User: A single glutamate on a helix of inorganic pyrophosphatase touches four residues of this minibinder.

The target is: MSLNHVPAGKSLPEDIYVVIEIPANADPIKYEVDKDSGAVFVDRFMSAPMFYPCNYGYVNNTLSLDGDPVDVLVPTPYPLMPGSVIRCRPVGVLKMTDESGEDAKVVAVPHSKISKEYEHIQDVGDIPELLKAQITHFFERYKELESGKWVKVDGWADVEAAKAEILQSYERAQNK

The starting binder is: SMTRAEWKREAAENHPKLLERMALGEIEREPVDLFLRYVGKGDYKVAALYARMQLMHAENARRRNQ

Structure prediction before any mutation:
Amino acid sequence: MSLNHVPAGKSLPEDIYVVIEIPANADPIKYEVDKDSGAVFVDRFMSAPMFYPCNYGYVNNTLSLDGDPVDVLVPTPYPLMPGSVIRCRPVGVLKMTDESGEDAKVVAVPHSKISKEYEHIQDVGDIPELLKAQITHFFERYKELESGKWVKVDGWADVEAAKAEILQSYERAQNK
Amino acid sequence: SMTRAEWKREAAENHPKLLERMALGEIEREPVDLFLRYVGKGDYKVAALYARMQLMHAENARRRNQ
């Protein structure tokens, strides 16, 4: 079943749908959802023996500057299945540069209709400091053993920057 | 593509529309404050895009209630 018709959200940029590709704390397998078939493909086995610190996915119908949909990290009490879609609210963004240019990882929490556990997280300063450190550490190192690949983390930005990233990426996708 | 000046003009045109929808109870104060913060930062493209989304959602909600 195609995922091409999954909307970017109920009310952008505050209320988004995240298509999950990689479960939190799973073995280092880079799953990718094929949008046309809806199948979850194994893209590769990661060289670094590191777990993704959050569920990792994307906002459909967006186009970041690297040519892929906007990437989103979603903390949850349990790992989410690859191919699932979760309604979320953005709260911050990690900015970085890699061998392909500028990159951003939005952090979004489950919408209150899914879980009230995250209502106290409204902005980047509300994200637990250890979690931010784990996310930073992960993206700085996870490609370290892969030839020709590198990441320089530029820093964390607030919820207004996260929303701006989503809006610009949505508009970019509409104009391609 | 639109220039920075064109985005600023669009944002300026959207501001009174947002205020009208807020006065009608169709848009909350917080989104209007965020729009103004984008304008105040000089992020006119982002401000304009944000306003487009808020006005579109308010219009869709109005149509569903008619």

How do they meet?

Model: That glutamate is E160, met by L34, R37, Y38 and K41 on the binder's second helix. The third binder helix lies against target A164, L167, Q168 and E171, and reaches the loop bearing L12, P13 and E14. All structures and binding changes here come from a model's assessment of each variant, not from measurement.

User: What do K45->S and V46->L do?

Model: The predicted effect is strongly negative, leaving no reliable pose. Serine is too short and uncharged to keep the salt bridge to target E171, and leucine may crowd valine's place against A164 and Q168.

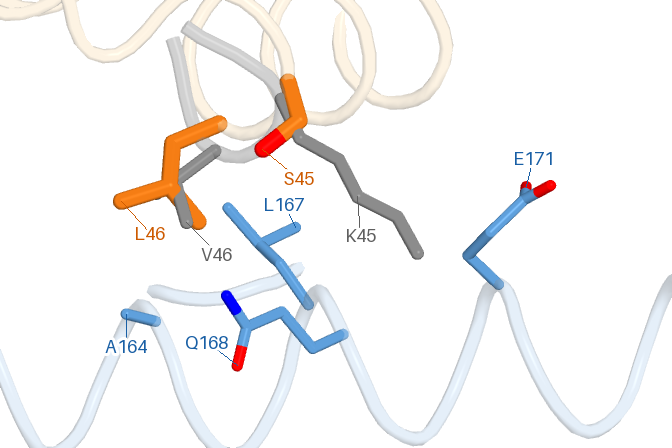
K45->S and V46->L near target A164, Q168 and E171, with old side chains gray, new ones orange and target residues blue. These views use one predicted model apiece and draw its polar contacts as dashes; the text follows the consensus of the predictions, so the two can differ.

User: And L34->F with L49->F?

Model: Predicted affinity falls sharply, and the model cannot place the binder. L34 rests on target E160, and L49 on L167, Q168 and E171. Rigid rings may not fit where these leucines do.

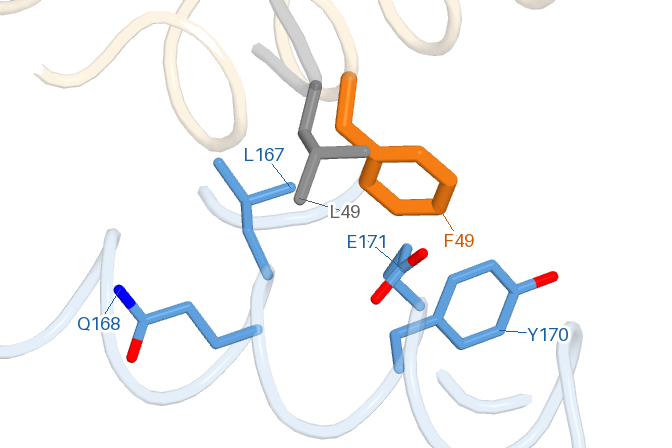
L49->F beside target L167, Q168 and E171.

User: How about K41->R and M53->F?

Model: This design is expected to be a much weaker binder, with uncertain placement. Arginine could still pair with target E160, so suspicion leans toward phenylalanine replacing flexible methionine against target L12, though neither mutation is tested alone.

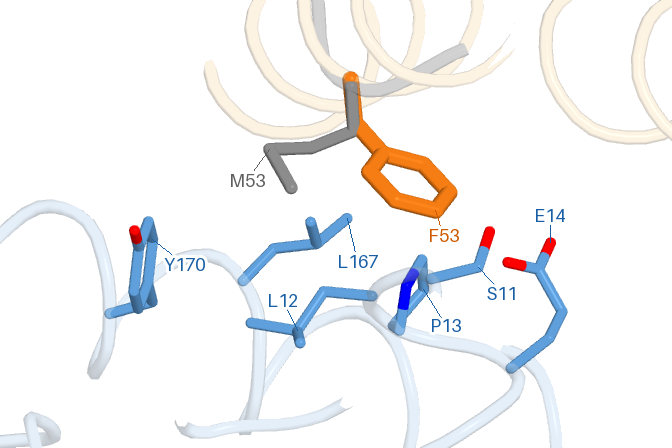
M53->F near target L12 and L167, overlaid on the earlier pose.

User: What about Q54->Y and H57->Y?

Model: The modelled interface deteriorates badly, and no clear pose emerges. Both original residues only graze the target loop between K10 and E14, so lost contacts explain little. Perhaps two tyrosines are too bulky there.

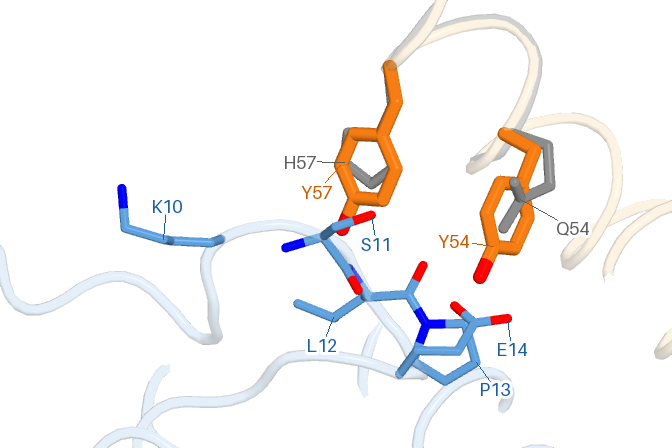
Q54->Y and H57->Y by target K10 through E14, overlaid on the earlier pose.

User: What happens with binder N14->L and P31->K?

Model: The modelled interface improves, and this becomes the working design. Position 14, in the first helix, stays off the target, while K31 adds a salt bridge to target E14. Binder M53 gains target Y170 and Q54 hydrogen-bonds to the L12 backbone, although L49 loses L167. The charge pair may help, as may two more helix-friendly residues.

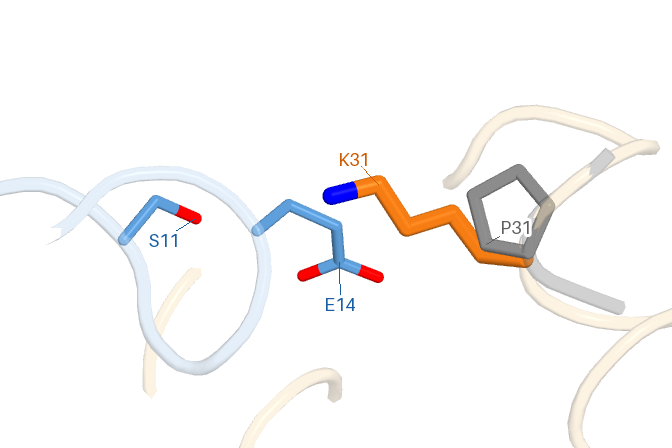
P31->K near target S11 and E14.

User: What of binder A12->G and H57->F?

Model: The pair is predicted to be very harmful, with no dependable pose. H57 now touches target S11 and hydrogen-bonds to the L12 backbone, a bond phenylalanine's ring cannot make. Glycine, away from the interface, may loosen the first helix.

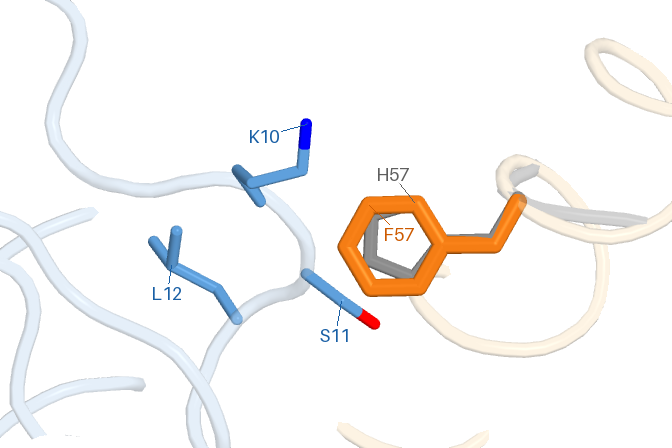
H57->F near target S11 and L12, overlaid on the earlier pose.

User: And L34->M with K41->Q?

Model: Predicted affinity drops steeply. Methionine loses leucine's packing on target E160, and neutral glutamine only brushes that residue where lysine forms a salt bridge. Both holds on the glutamate weaken together.

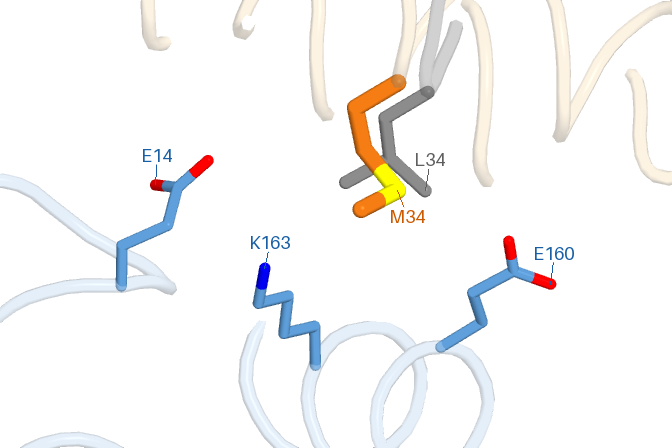
L34->M near target E14, E160 and K163.

User: How do K31->S and V46->M fare?

Model: The predicted effect is heavily negative, and the docking becomes uncertain. Serine gives up the salt bridge to target E14, while methionine may be too long for valine's spot against A164 and Q168.

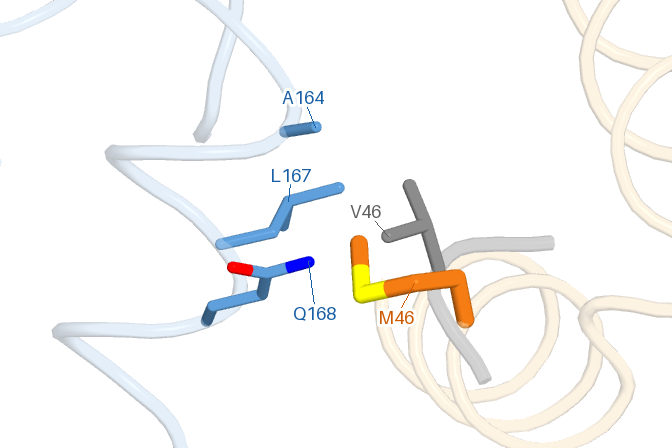
V46->M beside target A164, L167 and Q168.

User: What about L49->Y and Y50->D?

Model: Expect a far weaker binder, which the model cannot position. Y50 covers target P13, E14 and L167 and hydrogen-bonds to E14. Aspartate removes that ring and brings negative charge near the glutamate. Tyrosine at 49 may also crowd target Q168 and E171.

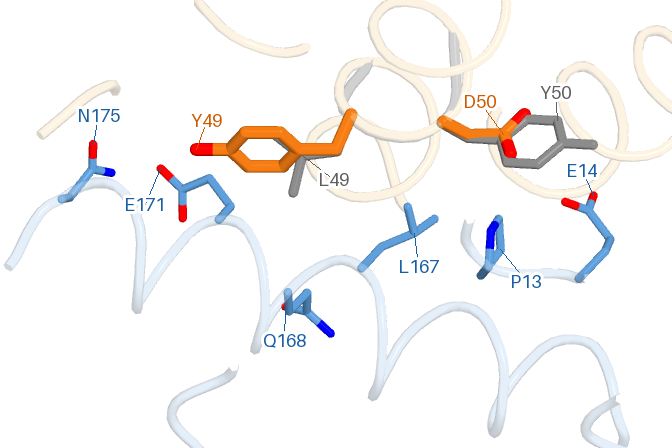
L49->Y and Y50->D near target P13, E14, Q168 and E171, overlaid on the earlier pose.

User: And K41->S with Y50->W?

Model: These are predicted to be severely harmful, yielding no trustworthy pose. Serine forfeits the salt bridge to target E160. Tryptophan remains aromatic but is larger and lacks the hydroxyl that probably bonds to target E14.

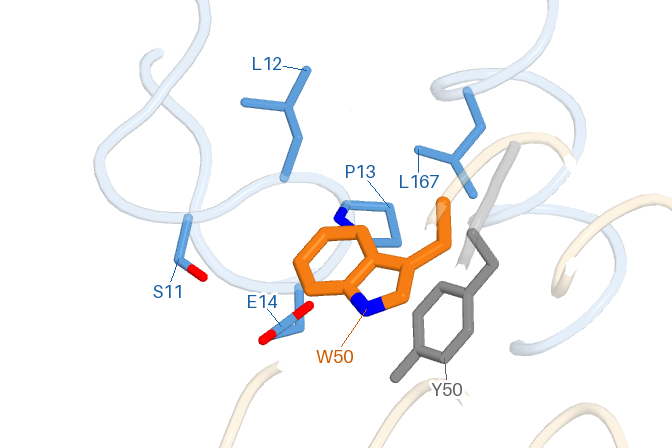
Y50->W beside target P13, E14 and L167.

User: What do R9->Q and L34->Q do?

Model: Predicted affinity rises, making this the working design. Position 9, in the first helix, has no lasting target contact either way. Residue 34 leaves target E160 and just skims E14 as the binder shifts. K31 and R37 lose their salt bridges, but Y38 now packs on target P13 and E14 and hydrogen-bonds to E14. The gain plausibly comes from this new seating.

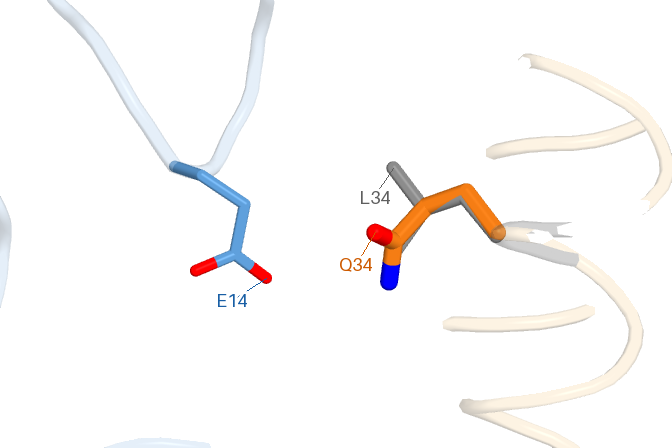
L34->Q near target E14, with the old binder overlaid on the new pose.

User: How about V46->A and L49->M?

Model: The modelled interface deteriorates greatly, with no settled pose. V46 now lies on target E160, K163 and A164, and L49 on A164, L167 and Q168. Smaller alanine and more flexible methionine probably fill this central patch less snugly.

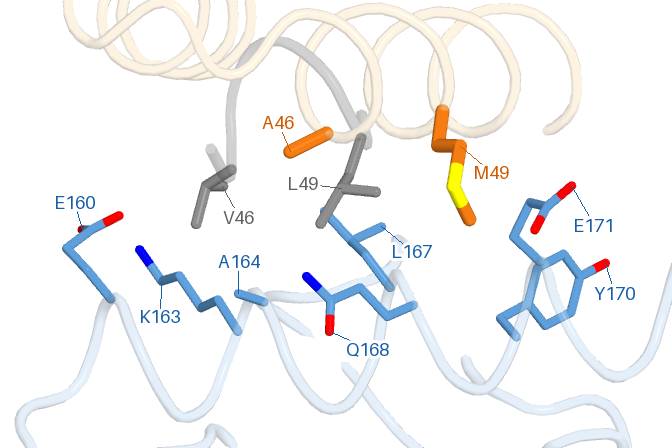
V46->A and L49->M against target K163, A164, L167 and Q168.

User: And K31->A with R52->Y?

Model: The predicted effect is strongly negative, and placement is unreliable. K31 by now hardly reaches target S11, so the likelier cost is the salt bridge from R52 to target E171, which neutral tyrosine cannot replace.

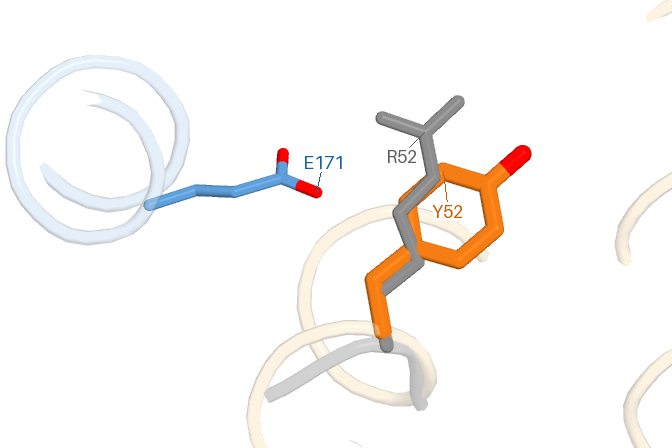
R52->Y beside target E171.

User: What about Y38->W and D43->F?

Model: This is expected to be a much weaker binder. Tryptophan keeps target P13 and reaches E160, K163, A164 and L167, but drops the hydrogen bond to E14. Phenylalanine, in the binder's loop, removes a like-charge pairing with E160 and packs on E160 and A161. The binder shifts: K31 and Q34 gain polar contacts, while K45 and V46 lose packing on the target helix. Those losses may outweigh the additions.

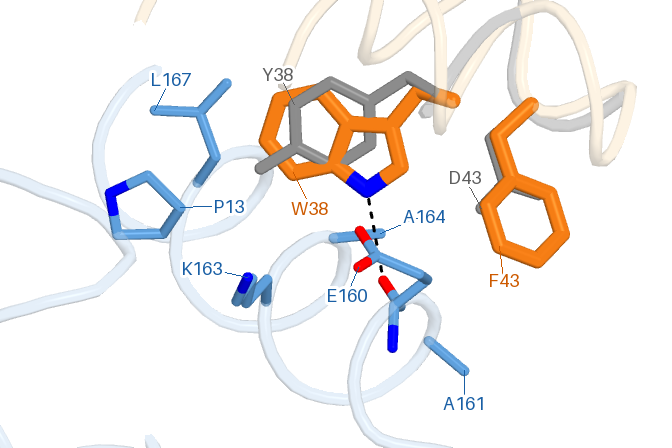
Y38->W and D43->F near target P13, E160 and A161, with the old binder overlaid on the new pose.

User: How do K45->H and L49->V fare?

Model: Predicted affinity falls a long way. Histidine moves toward target E160 and A161, losing lysine's hydrogen bond to Q168, and shorter valine misses L167. The shifted pose gains salt bridges from binder K41 and D43, but Y38 leaves target E14. The new charge pairs apparently do not compensate.

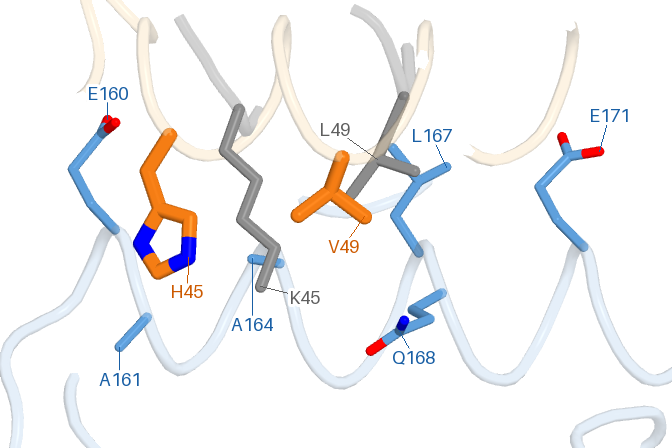
K45->H and L49->V near target E160, A164, L167 and Q168.

User: And Y38->W with Y50->Q?

Model: The combination is predicted to be very harmful, and the pose is unresolved. Both tyrosines rest on target P13, and Y38 also bonds to E14. Changing both probably undoes the hold on that loop.

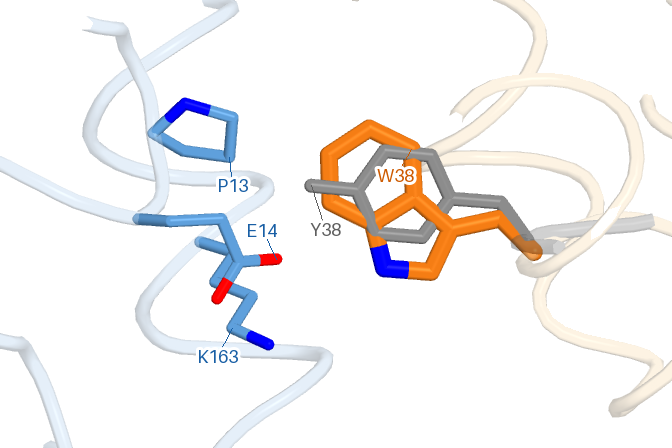
Y38->W near target P13, E14 and K163, overlaid on the earlier pose.

User: What happens with Q34->L and K45->R?

Model: The predicted effect is negative. Arginine keeps the hydrogen bond to target Q168 but loses packing on A164 and nears positively charged R172. Leucine returns to target E160, the K31 and R37 salt bridges reappear, and Y38 leaves P13 and E14. This reversal suggests that position 34 steers the pose.

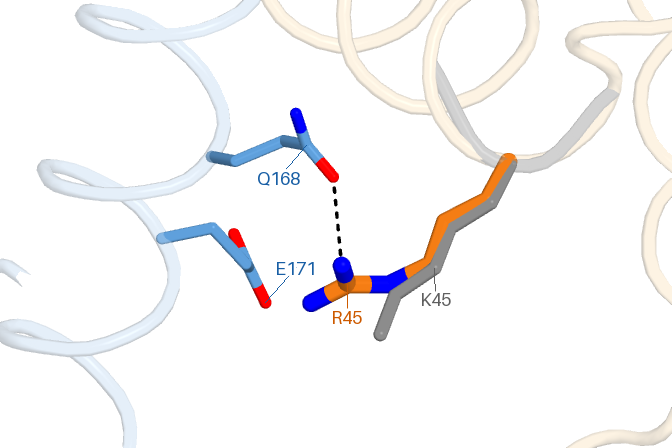
K45->R near target Q168 and E171, with the old binder overlaid on the new pose.

User: What about K31->P and M56->R?

Model: The pair is predicted to be harmless but no real gain, so the working design stays. Proline loses only a faint touch on target S11. Arginine keeps Q174 and trades methionine's packing on Y170 for a hydrogen bond to N175, seemingly an even exchange.

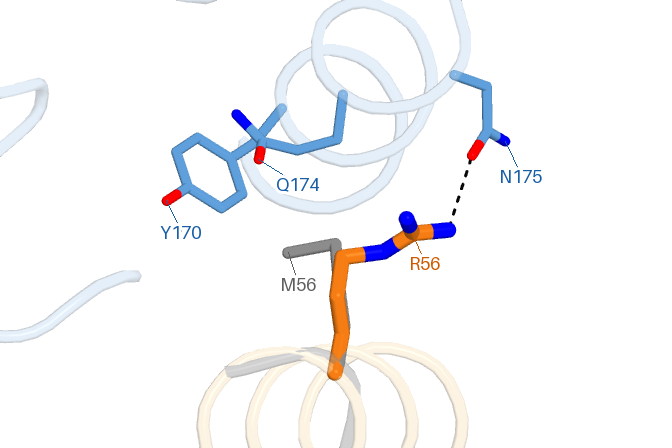
M56->R near target Y170, Q174 and N175.

User: Which design is best overall?

Model: The one carrying R9->Q, N14->L, P31->K and L34->Q. It is expected to be a far stronger binder than the start, and its modelled interface is confident.

Its sequence is: SMTRAEWKQEAAELHPKLLERMALGEIEREKVDQFLRYVGKGDYKVAALYARMQLMHAENARRRNQ

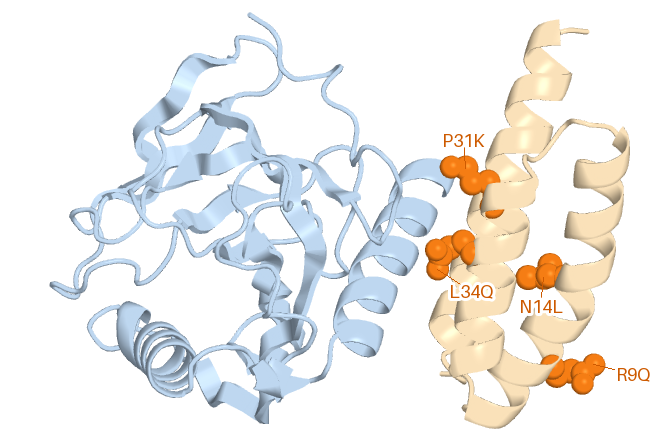
The final complex, with the target pale blue, the binder pale orange and side chains that differ from the start as orange spheres.

User: So what does this target want?

Model: The predictions favor compact hydrophobic side chains along the target helix: binder V46 on K163 and A164, L49 on A164, L167 and Q168, and flexible M53 spanning L12, L167 and Y170. They favor tyrosines at 38 and 50 over target P13, with Y38 bonding to E14. Around these, binder K45 hydrogen-bonds to Q168, R52 pairs with E171, and H57 bonds to Y170. Glutamine at 34 accompanies the preferred pose, while positions 31 and 56 appear more tolerant.

The predictions discourage resizing 46 or 49, replacing either tyrosine, putting large aromatics along the third helix, and chasing salt bridges at the expense of packing. Because every mutation comes paired with another, these preferences for individual positions remain inferences.